Side-chain changes in a nanobody designed against a bacterial OmpR/PhoB-type domain-containing protein

Target sequence: MAQETSLQLADLRLDLIRRRVERGSQRIDLTAKEFALLEMLLRRQGEVLPKSLIASQVWDMNFDSDTNVIEVAIRRLRLKIDDDFPNKLIHTVRGMGYVLEERQA

Starting nanobody sequence: QVQLQESGGGLVQAGGSLRLSCAASGSISSLDAMGWYRQAPGKLRELVAAIFKDGETGYADSVKGRFTISRDNAKNTVYLQMNSLKAEDTAVYYCNALRVLGRGSEDYWGQGTQVTVSS

Residues are numbered sequentially along each chain, not by an antibody scheme. The site centres on a target helix that presents hydrophobic Val69, Val72 and Leu79 beside basic Arg75, Arg76 and Lys80. In the starting binder, Leu47, Phe52, Leu98 and Val100 cover the hydrophobic surface, Asp54 and Glu56 pair with target Arg75, and Asp107 pairs with target Arg76 and Lys80. Every structure here is predicted, and every effect comes from a computed assessment of the interface, not from measurement. Each trial modifies the parent, meaning the best design so far.

Trial 1, L101R, gives a predicted gain. In CDR3, Leu101 only grazes target Gln26 and Asp84, and arginine keeps just the marginal contact with Asp84. A positive charge near that acidic residue may help, but no new salt bridge accounts for the result. The change is carried forward.

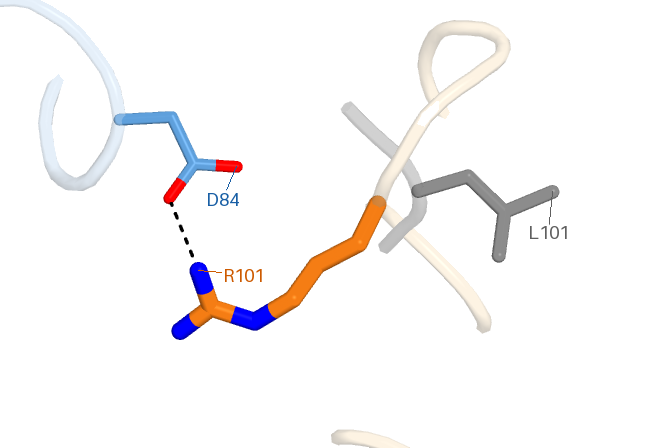
L101R beside target Asp84, with the old side chain in gray, the new one in orange and the target in blue. Here and below, any dashes link polar atoms that lie close in one sampled model; the text goes by what most predictions agree on, which may be fewer bonds.

Trial 2, F52V, produces a large predicted loss. The parent's Phe52, in CDR2, lies against target Arg75, Arg76 and Leu79, whereas the valine variant cannot be placed reliably on the target. An aromatic ring can cover both a leucine and the aliphatic stems of arginines, and valine is probably too short to span them.

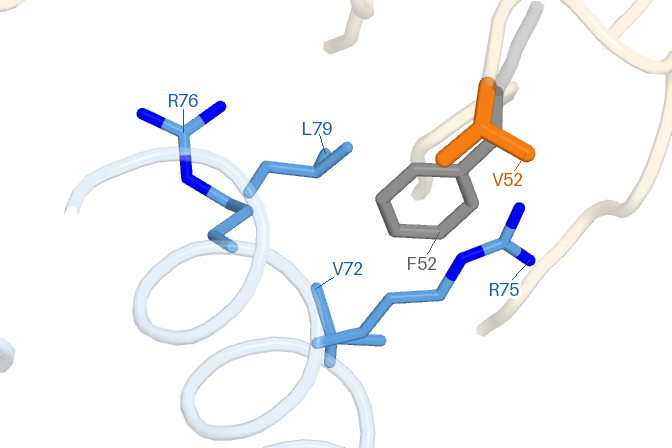
F52V overlaid on the parent's pose, with target Val72, Arg75, Arg76 and Leu79.

Trial 3 combines L98Y, V100E and D107Y, and the predicted loss is large. In the parent's CDR3, Leu98 rests on target Arg76, Leu79 and Lys80, Val100 touches Leu79, and Asp107 forms its two salt bridges. The variant has no dependable binding geometry. Crowding at position 98, a charge beside target Leu79 and removal of the bridging carboxylate could each contribute.

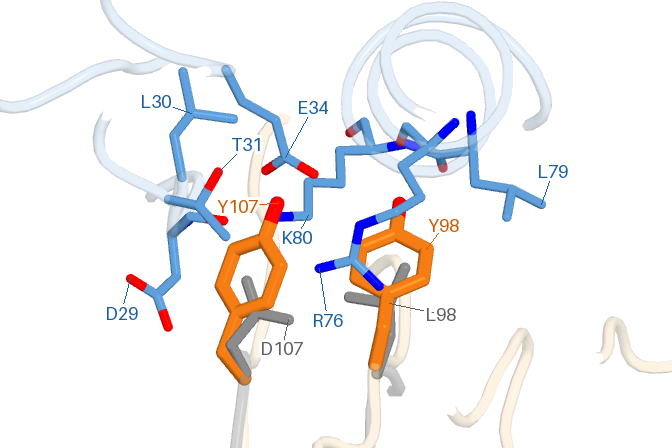
D107Y and L98Y overlaid on the parent's pose, near target Glu34, Arg76, Leu79 and Lys80.

In trial 4, L98M, E106R and D107Q also bring a large predicted loss. Binder Glu106 only brushes target Asp29, so it has less to give up than Leu98 or Asp107. Methionine is hydrophobic but shaped differently from leucine, and neutral glutamine cannot form salt bridges with target Arg76 and Lys80. Either difference may matter, although the modelled complex is too uncertain to show new contacts.

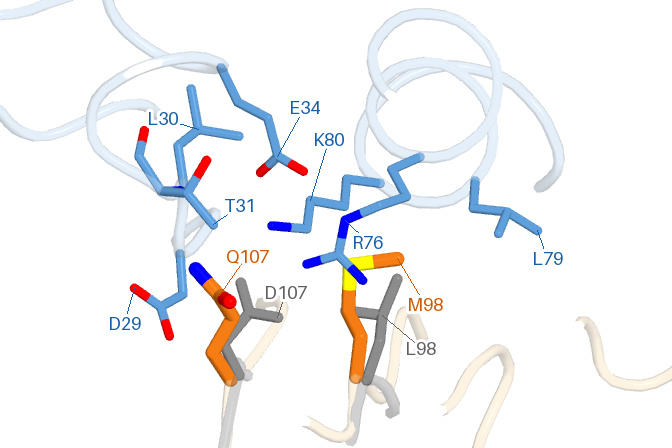
D107Q and L98M superimposed on the parent's pose, near target Glu34, Arg76, Leu79 and Lys80.

Trial 5 introduces D32V, L98D and R101H, with a large predicted loss. Binder Asp32, in CDR1, shares target Leu79 with Leu98, while Arg101 sits at the margin near target Asp84. No reliable arrangement emerges for the variant. Aspartate at position 98 plausibly sacrifices hydrophobic cover that nearby positive charges cannot make up for, but its effect is not isolated.

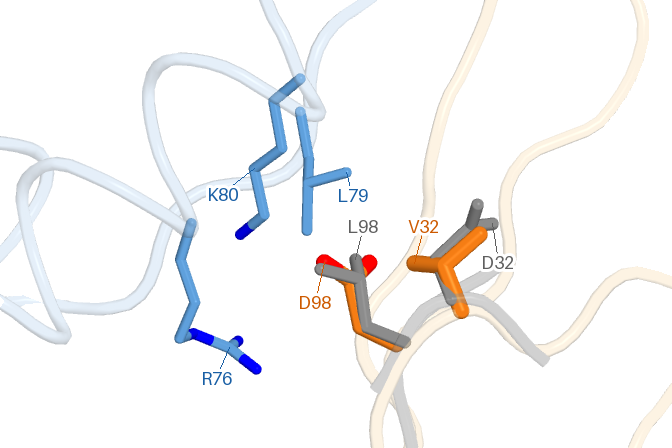
L98D and D32V overlaid on the parent's pose, with target Arg76, Leu79 and Lys80.

Trial 6 makes S30R, D32N and E106R and yields a predicted gain. The changed positions behave much as before: residue 30 has no steady partner, Asn32 still lies against target Leu79, and Arg106 only skims target Asp29. Elsewhere, binder Ala50 gains contact with target Val72 and binder Arg103 with target Asp84 and Phe85, while Val100 leaves target Leu79. A more positive binder may suit the acidic loops flanking the helix. All three changes are kept, and the tolerance of E106R here suggests that the other two changes drive the loss in trial 4.

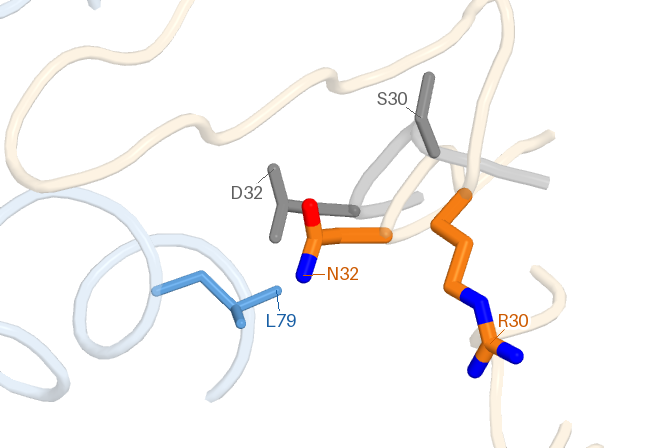
D32N and S30R, with target Leu79.

Trial 7, comprising L98N, G104S and S105G, results in a large predicted loss. In the parent, Leu98 covers the target helix, Ser105 leans on target Lys80, and Gly104 lightly touches target Gln26. The variant's placement is uncertain. A polar amide may replace leucine poorly, and moving the glycine could also alter the conformation of CDR3.

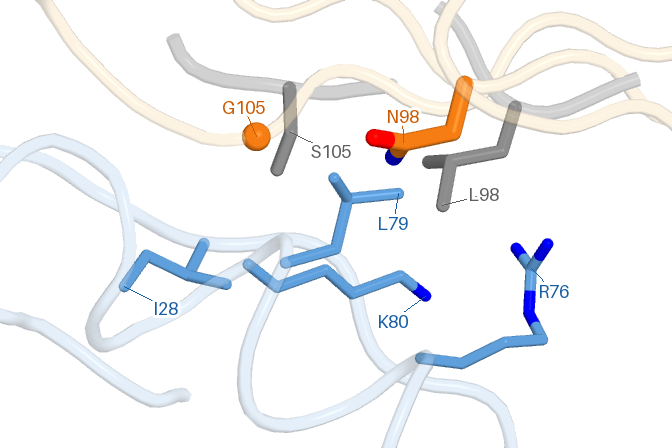
L98N and S105G, with target Ile28, Arg76, Leu79 and Lys80.

With E56Q, Y59H and D107S, trial 8 shows a large predicted loss. Gln56 trades the salt bridge to target Arg75 for a hydrogen bond, and His59 makes a backbone hydrogen bond to target Asn68, which Tyr59 only grazes in the parent. Ser107 loses both salt bridges and scarcely reaches target Arg76, which also loses its contact with binder Leu98. New contacts from binder Lys64 to target Asp66 and from Val100 to target Leu79 do not compensate. Removal of the Asp107 charge is the likeliest cause.

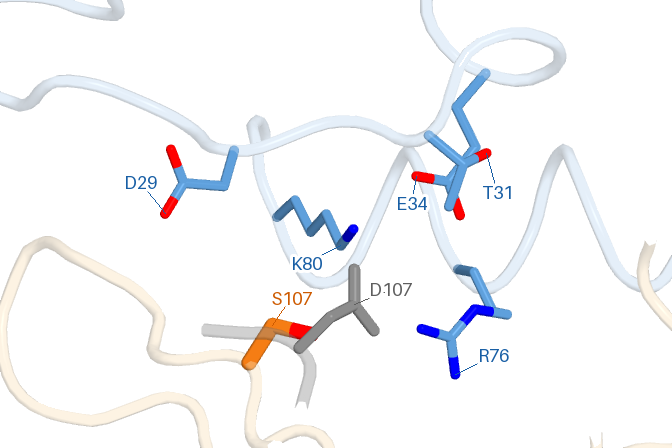
D107S among target Asp29, Thr31, Glu34, Arg76 and Lys80.

Trial 9 tests A50P, Y59R and N96D, and the outcome is a predicted loss. Pro50 retains the contact with target Val72, Arg59 adds a salt bridge to target Asp66 and a backbone hydrogen bond to Asn68, and Asp96 turns a hydrogen bond with target Arg76 into a salt bridge. Binder Val100 regains target Leu79, but Arg103 no longer lies against target Asp84 and Phe85. That lost packing, or backbone strain from proline, may outweigh the added charge pairs.

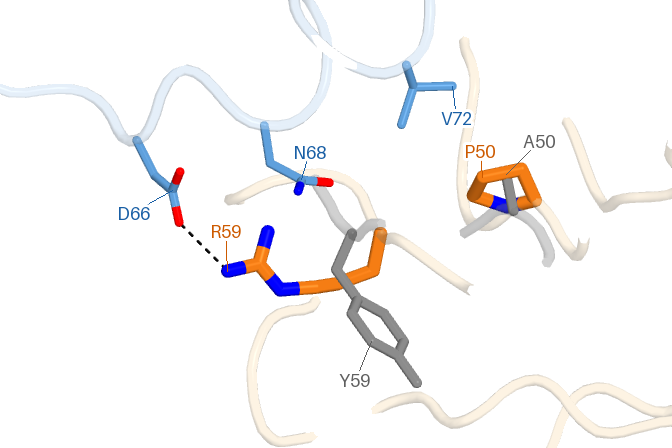
Y59R and A50P, with target Asp66, Asn68 and Val72.

In trial 10, Y59Q, N96G and G102A lead to a large predicted loss. The parent's Tyr59 and Gly102 make only glancing contacts, whereas Asn96 hydrogen-bonds to target Arg76. Glycine at 96 removes that side chain and may loosen the base of CDR3, while alanine at 102 may restrict the loop. The variant gives no trustworthy pose with which to check either idea.

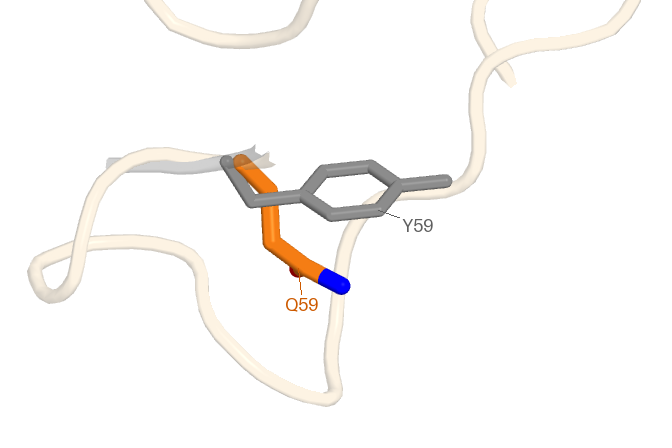
Y59Q overlaid on the parent's pose, with no target residue close enough to be drawn.

Trial 11 brings together E56N, Y59N and G104I for a predicted gain. Asn56 gives up the salt bridge and barely reaches target Arg75, Asn59 makes a backbone hydrogen bond to target Asn68, and Ile104 stays as marginal to target Gln26 as the glycine it replaces. Binder Val100 returns to target Leu79. Both added contacts also appear in trials 8 and 9, so they do not by themselves ensure a gain. The Glu56 charge seems dispensable, perhaps because binder Asp54 still pairs with Arg75. This variant becomes the parent.

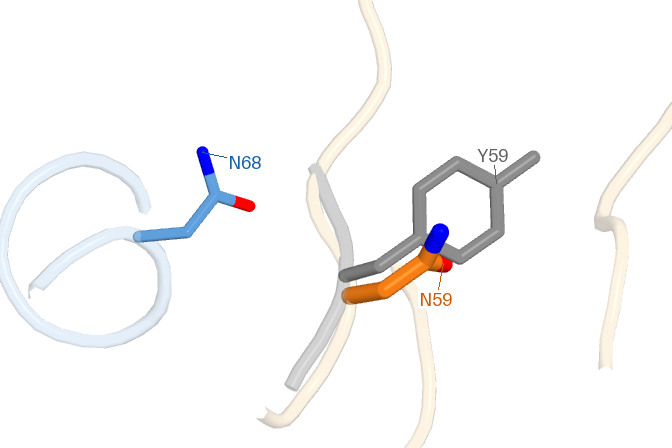
Y59N beside target Asn68.

Trial 12 applies F52Q, D54Q and G102F, and a large predicted loss follows. The changes remove the ring that spans target Val72, Arg75, Arg76 and Leu79, neutralize the remaining salt-bridge partner of Arg75, and add bulk near target Asp84. The resulting complex is poorly defined. Losing Phe52 could be sufficient, judging from trial 2.

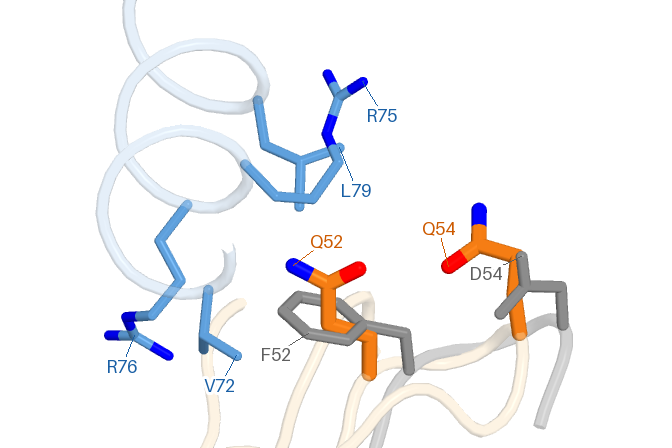
F52Q and D54Q, with target Val72, Arg75, Arg76 and Leu79.

Trial 13, with N59Y, G102R and R103G, leaves the prediction essentially unchanged. Tyr59 keeps the backbone hydrogen bond to target Asn68. Gly103 loses the arginine's salt bridge to target Asp84 and its packing against Asp84 and Phe85, but retains a backbone hydrogen bond to Asp84. Arg102 adds another where glycine made only slight contact. Backbone bonding and a nearby positive charge may therefore be enough at this loop. The parent is retained.

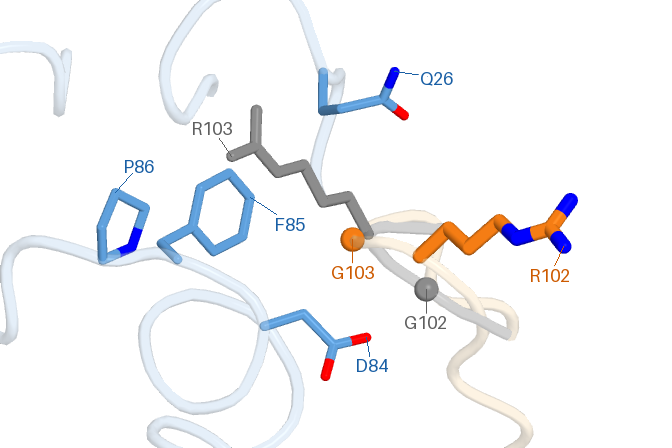
R103G and G102R, with target Gln26, Asp84, Phe85 and Pro86.

Trial 14 introduces G58R, I104L and S105F and incurs a large predicted loss. Unlike the glycine it replaces, Arg58 presses against target Asn68 and Val72 and forms a salt bridge with Glu71. Phe105 extends the serine's contact with target Lys80 to Ile28 and Asp29, while Leu104 remains peripheral. However, binder Phe52 loses contact with target Arg76 and Leu79, which suggests that bulk at the edges displaces the centre of the interface.

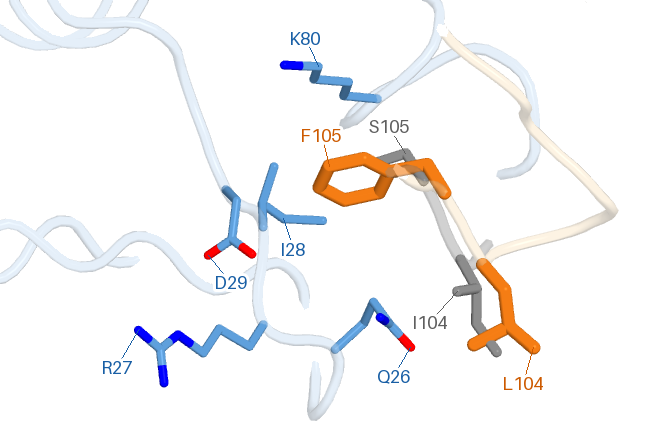
S105F and I104L, with target Gln26, Ile28, Asp29 and Lys80.

For trial 15, A50L, F52Q and G102H give a large predicted loss. In the parent, Ala50 and Phe52 both meet target Val72, and Gly102 lies at the edge of target Asp84. The variant finds no convincing position on the target. A larger hydrophobic residue at 50 apparently cannot stand in for the missing ring in this combination.

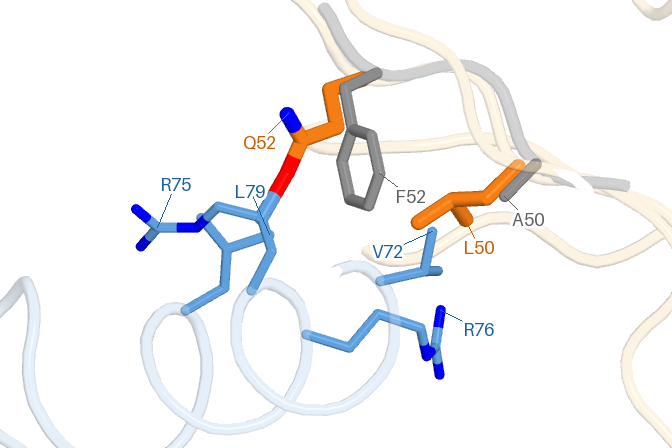
F52Q and A50L, with target Val72, Arg75, Arg76 and Leu79.

Trial 16 combines L31F, L98E and R103E, again with a large predicted loss. Binder Leu31 has no stable target contact, but Leu98 covers the helix and Arg103 pairs with target Asp84. Glutamate would put a charge into the hydrophobic contact at 98 and could repel Asp84 from 103. Both explanations are inferences, since the variant's contacts cannot be assigned with confidence.

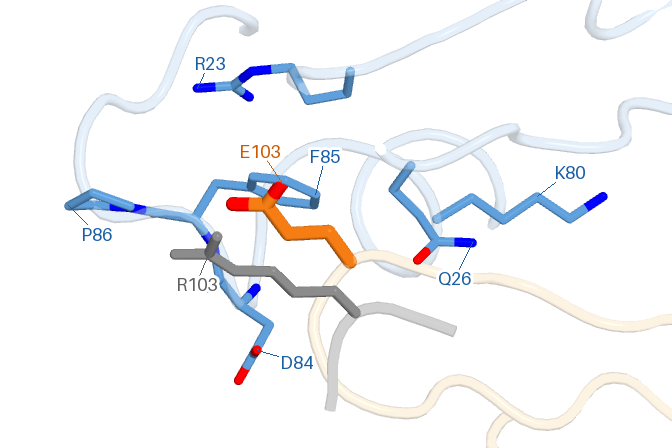
R103E superimposed on the parent's pose, near target Gln26, Lys80, Asp84 and Phe85.

The best design is the product of trial 11, carrying S30R, D32N, E56N, Y59N, L101R, G104I and E106R. It shows a large predicted gain over the start, and its interface is modelled with confidence.

Final nanobody sequence: QVQLQESGGGLVQAGGSLRLSCAASGSISRLNAMGWYRQAPGKLRELVAAIFKDGNTGNADSVKGRFTISRDNAKNTVYLQMNSLKAEDTAVYYCNALRVRGRISRDYWGQGTQVTVSS

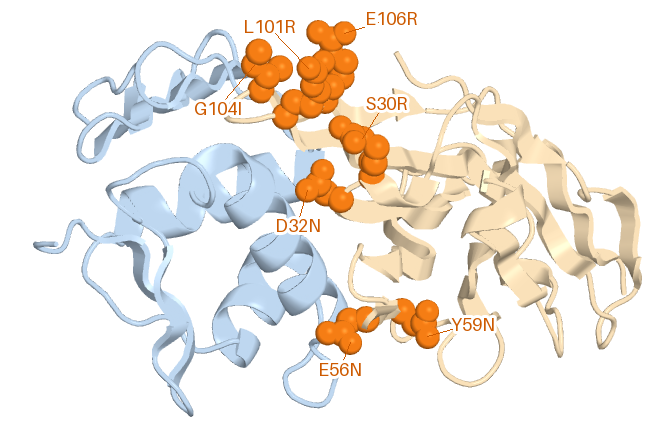
The whole final complex, with the target in pale blue, the binder in pale orange and the side chains that differ from the start as orange spheres.

Against this target, the predictions favor a hydrophobic centre bordered by acidic partners for the helix's basic residues. Binder Phe52 supplies an aromatic surface across target Val72, Arg75, Arg76 and Leu79, and is the only central residue tested alone. Every variant replacing Leu98 or Asp107 also shows a large predicted loss, always alongside other changes, which points to a branched hydrophobic side chain at 98 and a carboxylate at 107 facing target Arg76 and Lys80. Binder Leu47, Ala50 and Val100 extend the nonpolar cover, Asp54 pairs with target Arg75, and Asn96 hydrogen-bonds to target Arg76.

At the edges, the predictions allow more variety. Binder position 59 reaches target Asn68 through a backbone hydrogen bond with several different side chains, and the favored designs carry arginine within positions 101 to 103, near target Asp84. The changes to avoid, on this computed evidence, are small or polar residues at 52, substitutions at 98, neutral residues at 107, and peripheral bulk that adds contacts while drawing Phe52 away from the helix.